The target was the RRM domain of RNA-binding protein 12 from Pongo abelii: GPTVIKVQNMPFTVSIDEILDFFYGYQVIPGSVCLKYNEKGMPTGEAMVAFESRDEATAAVIDLNDRPIGSRKVNLY

The starting binder was a 122-residue nanobody: EVQLVESGGGLVQPGGSLRLSCAASGFTYSDIATSWVRQAPGKGLEWIGRIYAKGIIIYNPSLKSLVTISRDNSKNTLYLQMNSLRAEDTATYYCARNGRVGYPGSNALDIWGQGTTVTVSS

This is the structural model for those sequences.
């Protein structure tokens, strides 16, 4: 079933399109990217992303952890 | 320009084996995930499996015992080994590059080869 991962350390200015480009070729569930904001409404550089299965999410984490969005290496859990 | 070209199809007897090839140009298999898919005459598409950039392979569970996906990075070529073939494995076999699927109605495969036909017949 669907599996959610956390994306951390993204630029505060990141767009949904940039996140989807980062995951190009991986089985992200359409519409599942959820950016996180703090209590002041400011971006935290984090997002939740859902994948079609645990195996698909694992492939993404293994392949893409520490890869950059912009100048920042993102962490995937 | 990005292209995928399948080869290796043909006529094979039941119980036989066949290895299909998919040569890529314009991108490198170690950079972008790629899938094998088939379509039997008059049927819908059936995903066989996909190979990810660092070599992780995920198979359709119903076909896992029948096929093996492999890759030769020095030739930028993807392979599909099929064994113990049956008449129901008659189909056009495609390789296709995984695409961006983050929006509703998107297709997981964005670049397709023209396909290679496998006929399993006595």
């Amino acid at each position: 079933g669907p599996t959610v991962i956390k994306v951390q350390n993204m630029p505060f200015t990141v767009s949904i399109d940039e996140i989807l480009d980062f995951f190009y070729g991986y089985q992200v569930i359409p519409g599942s990217v959820c950016l996180k904001y703090n209590e002041k409404g400011m971006p935290t550089g984090e997002a939740m992303v859902a994948f079609e299965s645990r195996d698909e999410a694992t492939a993404a984490v293994i392949d893409l952890n520490d890869r950059p969005i912009g100048s920042r290496k993102v962490n995937l859990y | 320009e990005v292209q995928l070209v399948e080869s290796g199809g043909g006529l094979v007897q039941p119980g036989g084996s066949l290895r299909l090839s998919c040569a890529a140009s314009g991108f490198t298999y170690s950079d972008i995930a790629t899938s094998w898919v088939r379509q039997a005459p008059g049927k819908g598409l059936e995903w066989i499996g996909r190979i990810y950039a660092k070599g992780i392979i995920i198979y359709n569970p119903s076909l896992k015992s029948l096929v093996t996906i492999s890759r030769d990075n020095s030739k930028n070529t993807l392979y599909l080994q099929m064994n113990s073939l049956r008449a129901e494995d008659t189909a056009t076999y495609y390789c296709a590059r995984n695409g961006r699927v983050g929006y509703p109605g998107s297709n997981a495969l964005d670049i397709w080869g023209q396909g290679t036909t496998v006929t399993v017949s006595s």

The target site included an acidic helix bearing Asp17 and Asp21, a loop from Tyr24 to Pro30, and a second helix with Ala59 and Ile62 among the acidic Asp55, Glu56 and Asp63. The binder's CDR2 lay mainly against the second helix, and its CDR3 against the loop and first helix. Numbering is sequential along each chain, not an antibody scheme, and all mutations are in the binder. Nothing here was made or assayed; structures and binding effects alike are predictions.

A33P, in CDR1, was predicted to bind more tightly than the start. Ala33 had only grazed target Gly25, whereas proline rested against Gly25 and Tyr26. Binder Ile32, Ala53 and Lys54 also gained contacts with target Tyr24, Asp63 and Ile62, respectively. The compact ring probably filled space that alanine had left open. This variant became the running best.

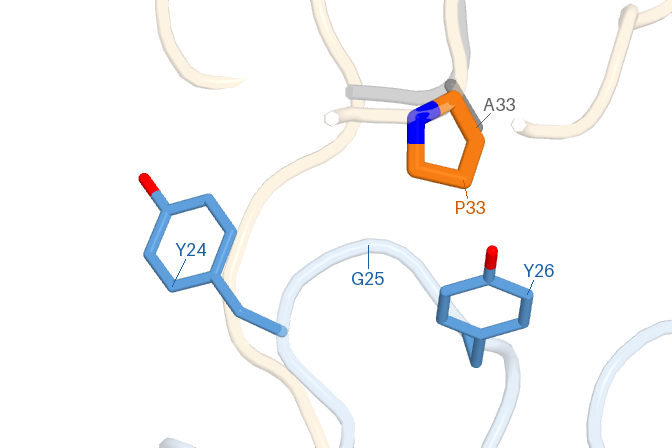
A33P beside target Tyr24, Gly25 and Tyr26, with the old side chain gray, the new one orange and target residues blue. In every panel, a dashed line is a polar contact in that particular model; the description keeps to bonds found in a majority of the models.

A53L in CDR2, with G102L and N107D in CDR3, greatly outperformed the running best in silico. Leu53 kept alanine's backbone hydrogen bond and packing with target Asp63, Leu102 only brushed target Pro30, and position 107 made no lasting contact before or after. Binder Val101 and Pro104 newly settled against target Pro30, although Lys54, Arg97 and Arg100 gave up some contacts. CDR3 may have become better seated, but no single mutation could be credited. All three were carried forward.

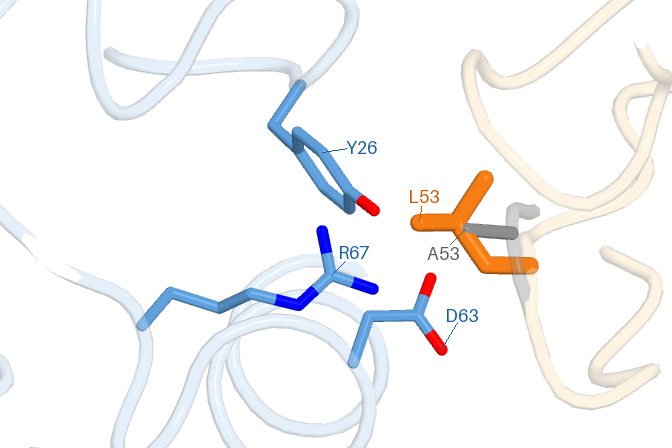
A53L with target Tyr26, Asp63 and Arg67.

P33S with R100S was expected to be a much weaker binder, and no reliable complex was obtained. In CDR3, Arg100 had formed salt bridges with target Asp17 and Asp21 while lying against Leu20 and Tyr24. Serine has neither that charge nor that reach, though losing the proline ring may also have mattered.

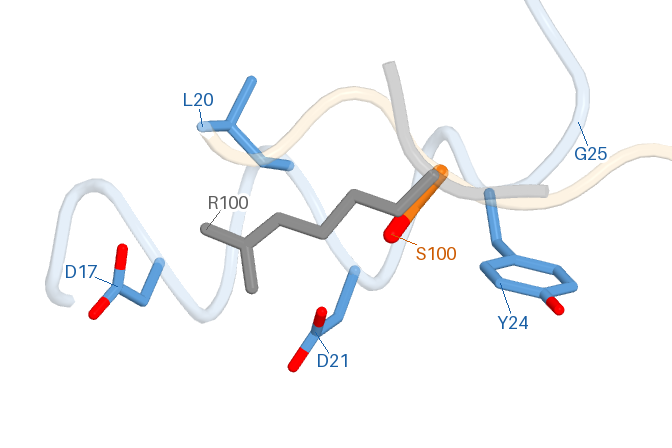
R100S with target Asp17, Leu20, Asp21 and Tyr24.

R50H and R97N together were predicted to be very harmful. The binder could not be placed with confidence. Its Arg50, in CDR2, had paired with target Glu56 and leaned on Gln27, while Arg97 in CDR3 only skimmed target Tyr24. The shorter, mostly neutral histidine would probably not sustain the salt bridge.

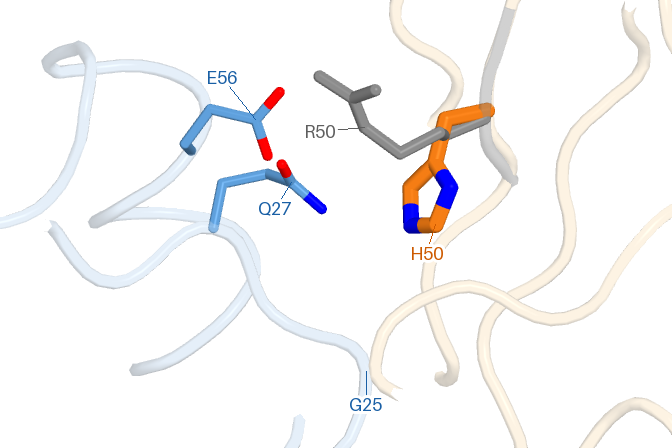
R50H laid onto the earlier design's pose, with target Gly25, Gln27 and Glu56.

The combination of K54E, I56F and G99Y underperformed badly in silico and gave no dependable pose. Binder Lys54 and Ile56 had both contacted target Ile62, and Gly99 in CDR3 had bonded backbone to backbone with target Gly25. Glutamate near target Asp63 could be repelled, and either aromatic ring could crowd a close fit.

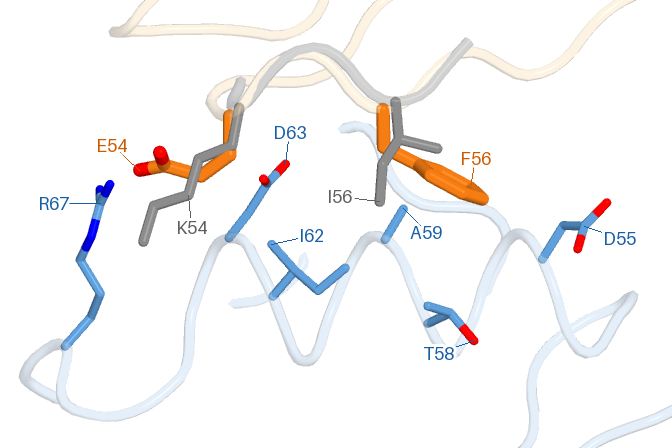
K54E and I56F with target Ala59, Ile62 and Asp63.

A variant carrying P33S, V101I and L102S was predicted to bind far more weakly. Ser33 traded proline's packing for a hydrogen bond to the backbone of target Gly25, and binder Asn98 lost its own bond there. Ile101 kept valine's contacts with target Gln27 and Pro30, while position 102 stayed peripheral. Lost proline packing was a plausible cause, consistent with A33P.

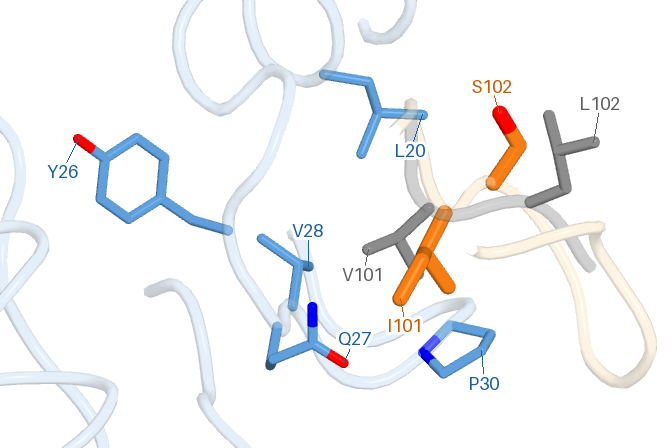
V101I and L102S with target Leu20, Gln27 and Pro30.

K54N alone was predicted to be harmful. Asparagine still lay against target Ile62 and added a hydrogen bond to Asp63, but lysine's bond to the Ile62 backbone disappeared. A long, positive side chain seemed to suit this acidic helix better than a short, neutral one.

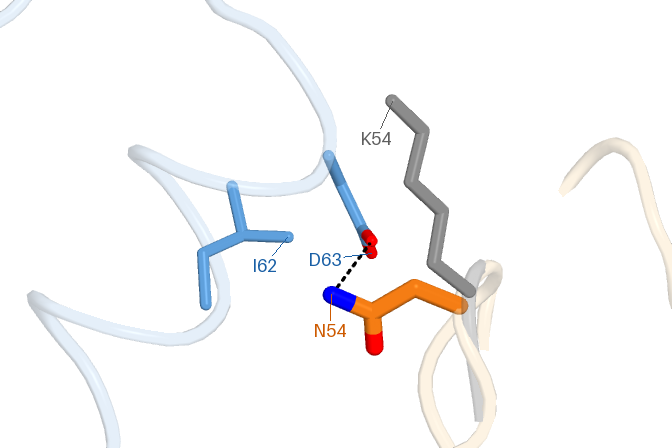
K54N with target Ile62 and Asp63.

With P33R, I58T and D110S, the nanobody was expected to be a far weaker binder. Its placement became uncertain. Arginine may have been too large for proline's spot against target Gly25 and Tyr26. The other mutations shortened Ile58 in CDR2, which had rested on target Asp55 and Glu56, and Asp110 in CDR3, which had hydrogen-bonded to target Tyr24.

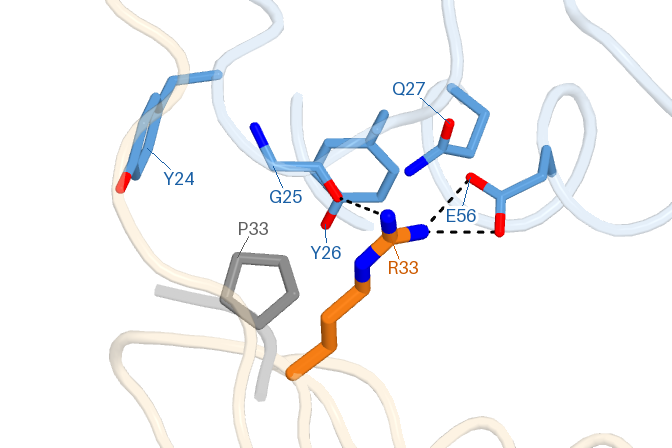
P33R with target Tyr24, Gly25, Tyr26 and Glu56.

R50K, Y52H and G99L were jointly predicted to weaken binding greatly, and no trustworthy complex emerged. Binder Arg50 and Tyr52 had both engaged target Glu56, through a salt bridge and a hydrogen bond. Lysine kept the charge and histidine a ring, but their geometry differs, and leucine may have obstructed the backbone approach to target Gly25.

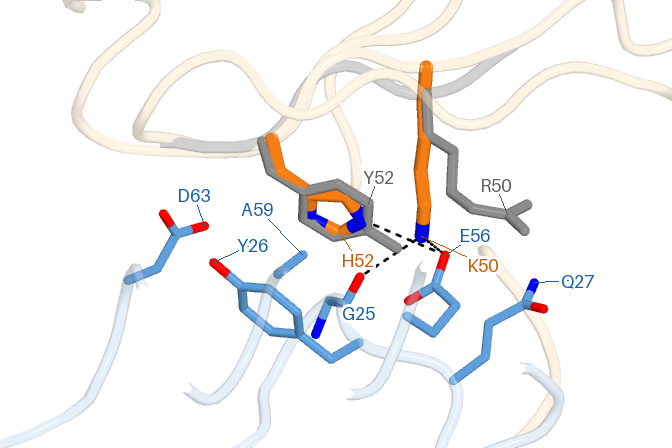
Y52H and R50K with target Tyr26, Gln27, Glu56 and Ala59.

In CDR3, R100Y, L102M and Y103F underperformed the running best in silico. Tyr100 still met target Tyr24 but lacked arginine's salt bridges to Asp17 and Asp21 and its contact with Leu20. Positions 102 and 103 stayed at the fringe of target Pro30, so lost charge pairing was the likeliest explanation.

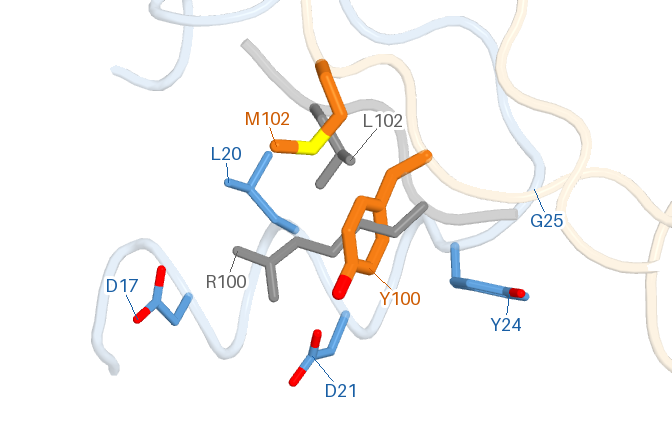
R100Y and L102M with target Asp17, Leu20, Asp21 and Tyr24.

I58L paired with G99R was predicted to bind much more weakly, with no well-defined pose. Leucine changed the branching of a side chain that had lain on target Asp55 and Glu56. Arginine was the more drastic change, adding bulk where binder Gly99 had met the target backbone, but the effects were not separated.

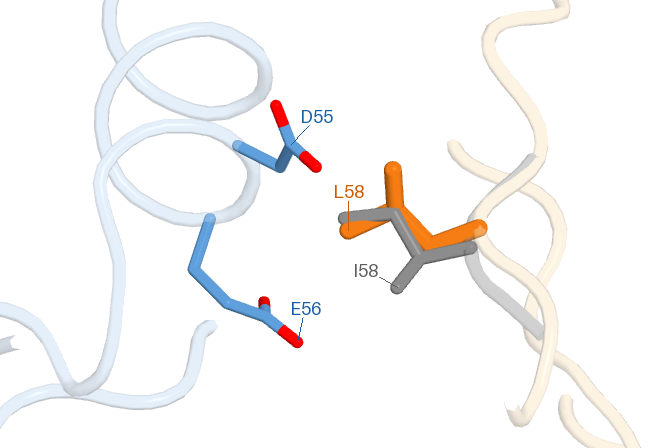
I58L with target Asp55 and Glu56.

Y29L with N98Q was expected to be a weaker binder. Neither residue at CDR1 position 29 engaged the target consistently. In CDR3, Gln98 still touched target Gly25 but lost asparagine's hydrogen bond to its backbone, and binder Tyr52 lost packing against target Glu56. The extra methylene may have carried the amide out of position.

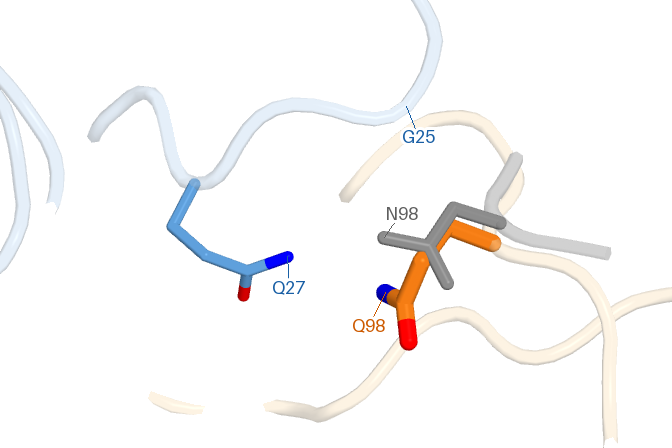
N98Q with target Gly25 and Gln27.

L53Y and G99W underperformed by a wide margin in silico, leaving the binding mode unresolved. Leu53 had sat against target Asp63, and Gly99 against target Gly25. Either larger residue could have interfered, with tryptophan seeming especially hard to fit where two backbones met.

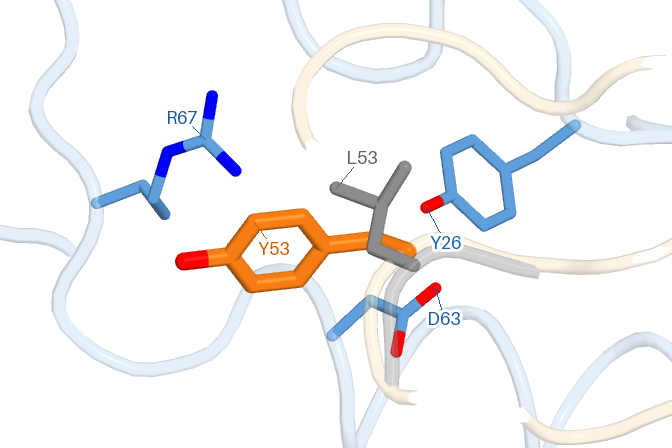
L53Y with target Tyr26, Asp63 and Arg67.

On its own, Y52I was predicted to be very harmful. This one CDR2 mutation was enough to leave no credible pose. Tyrosine had lain against target Tyr26, Glu56 and Ala59 and hydrogen-bonded to Glu56. Isoleucine offers neither a flat ring nor a hydroxyl, suggesting that hydrophobicity alone was insufficient here.

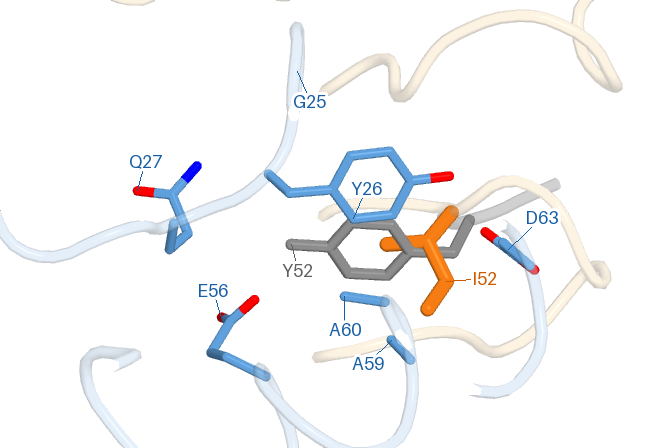
Y52I laid onto the earlier design's pose, with target Tyr26, Glu56 and Ala59.

The variant with S30E, L53A and L102S was predicted to bind more weakly. Glu30 in CDR1 came just within reach of target Arg67, Ala53 kept leucine's contacts with target Asp63, and Ser102 remained marginal. Binder Tyr52 lost packing against target Glu56, while Lys54 and Arg97 regained contacts. These mixed changes did not clearly explain the result.

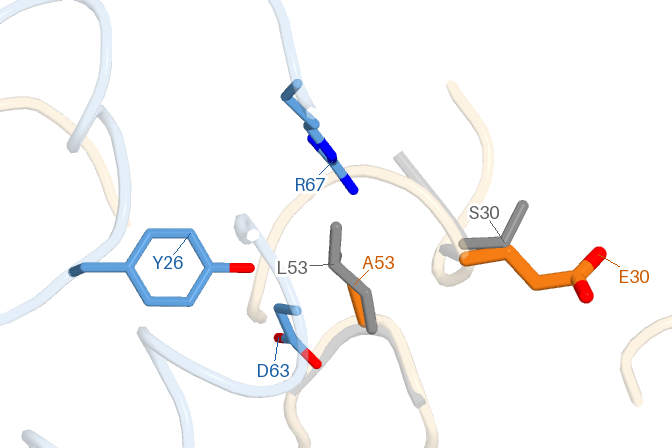
L53A and S30E with target Tyr26, Asp63 and Arg67.

R97L plus Y103Q underperformed in silico. Before and after, these CDR3 positions only grazed target Tyr24 and Pro30, respectively, so the contacts offered no explanation.

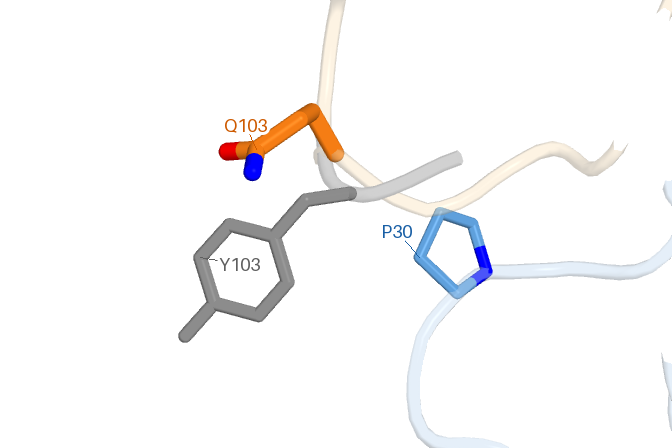
Y103Q with target Pro30.

Y52N combined with G99D was expected to be a much weaker binder and could not be positioned reliably. Asparagine removed the ring that had covered target Tyr26 and Ala59. Aspartate put a charged side chain at the backbone contact with target Gly25, within an already acidic site. Either might have been enough.

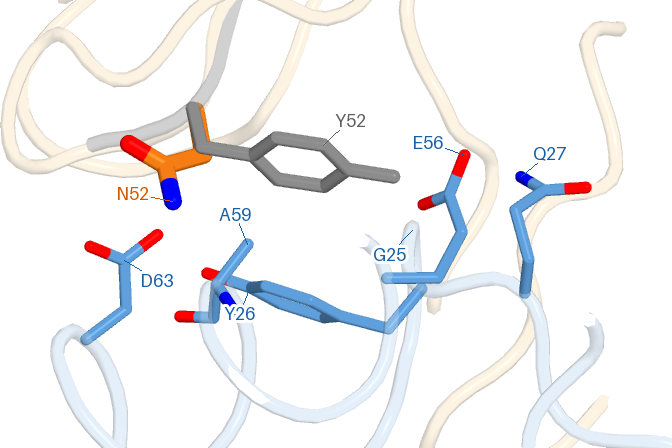
Y52N laid onto the earlier design's pose, with target Tyr26, Glu56 and Ala59.

Y103I with L109Y, both in CDR3, was predicted to bind more tightly. Ile103 brushed target Pro30 as tyrosine had, and neither residue at position 109 held a target contact. Their contacts did not account for the gain, though an effect on loop shape was possible. Both mutations were kept.

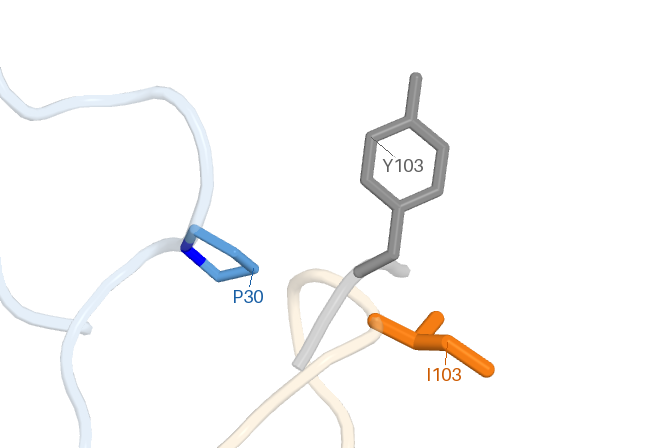
Y103I with target Pro30.

The best design overall carried A33P, A53L, G102L, Y103I, N107D and L109Y. It had a confidently modelled interface and was predicted to bind far more tightly than the start: EVQLVESGGGLVQPGGSLRLSCAASGFTYSDIPTSWVRQAPGKGLEWIGRIYLKGIIIYNPSLKSLVTISRDNSKNTLYLQMNSLRAEDTATYYCARNGRVLIPGSDAYDIWGQGTTVTVSS

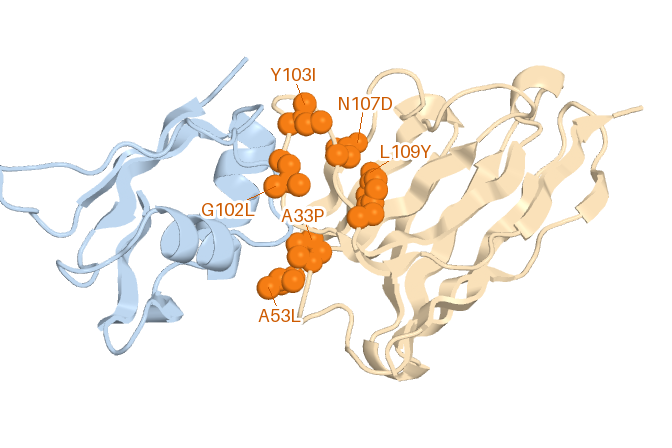
The final complex, with the target pale blue, the binder pale orange and side chains that differ from the start as orange spheres.

Against this target, the predictions favor a binder that meets the acidic helices with long, positive side chains: Arg50 at target Glu56, Arg100 at target Asp17 and Asp21, and Lys54 near target Ile62 and Asp63. They favor an aromatic hydrogen-bond donor, Tyr52, with aliphatic Ile56 and Ile58 along the second helix. Around target Gly25 they prefer the compact fit of binder Pro33, Asn98 and Gly99, with Asp110 bonding to target Tyr24, and Val101 and Pro104 covering target Pro30. Only the preferences at positions 33, 52 and 54 rest on single mutations; Leu53, Leu102, Ile103, Asp107 and Tyr109 were favored as parts of groups. The predictions argue against removing the positive charges, losing the ring at 33 or 52, lengthening Asn98, or adding a side chain at 99, where every replacement belonged to a variant expected to bind far more weakly.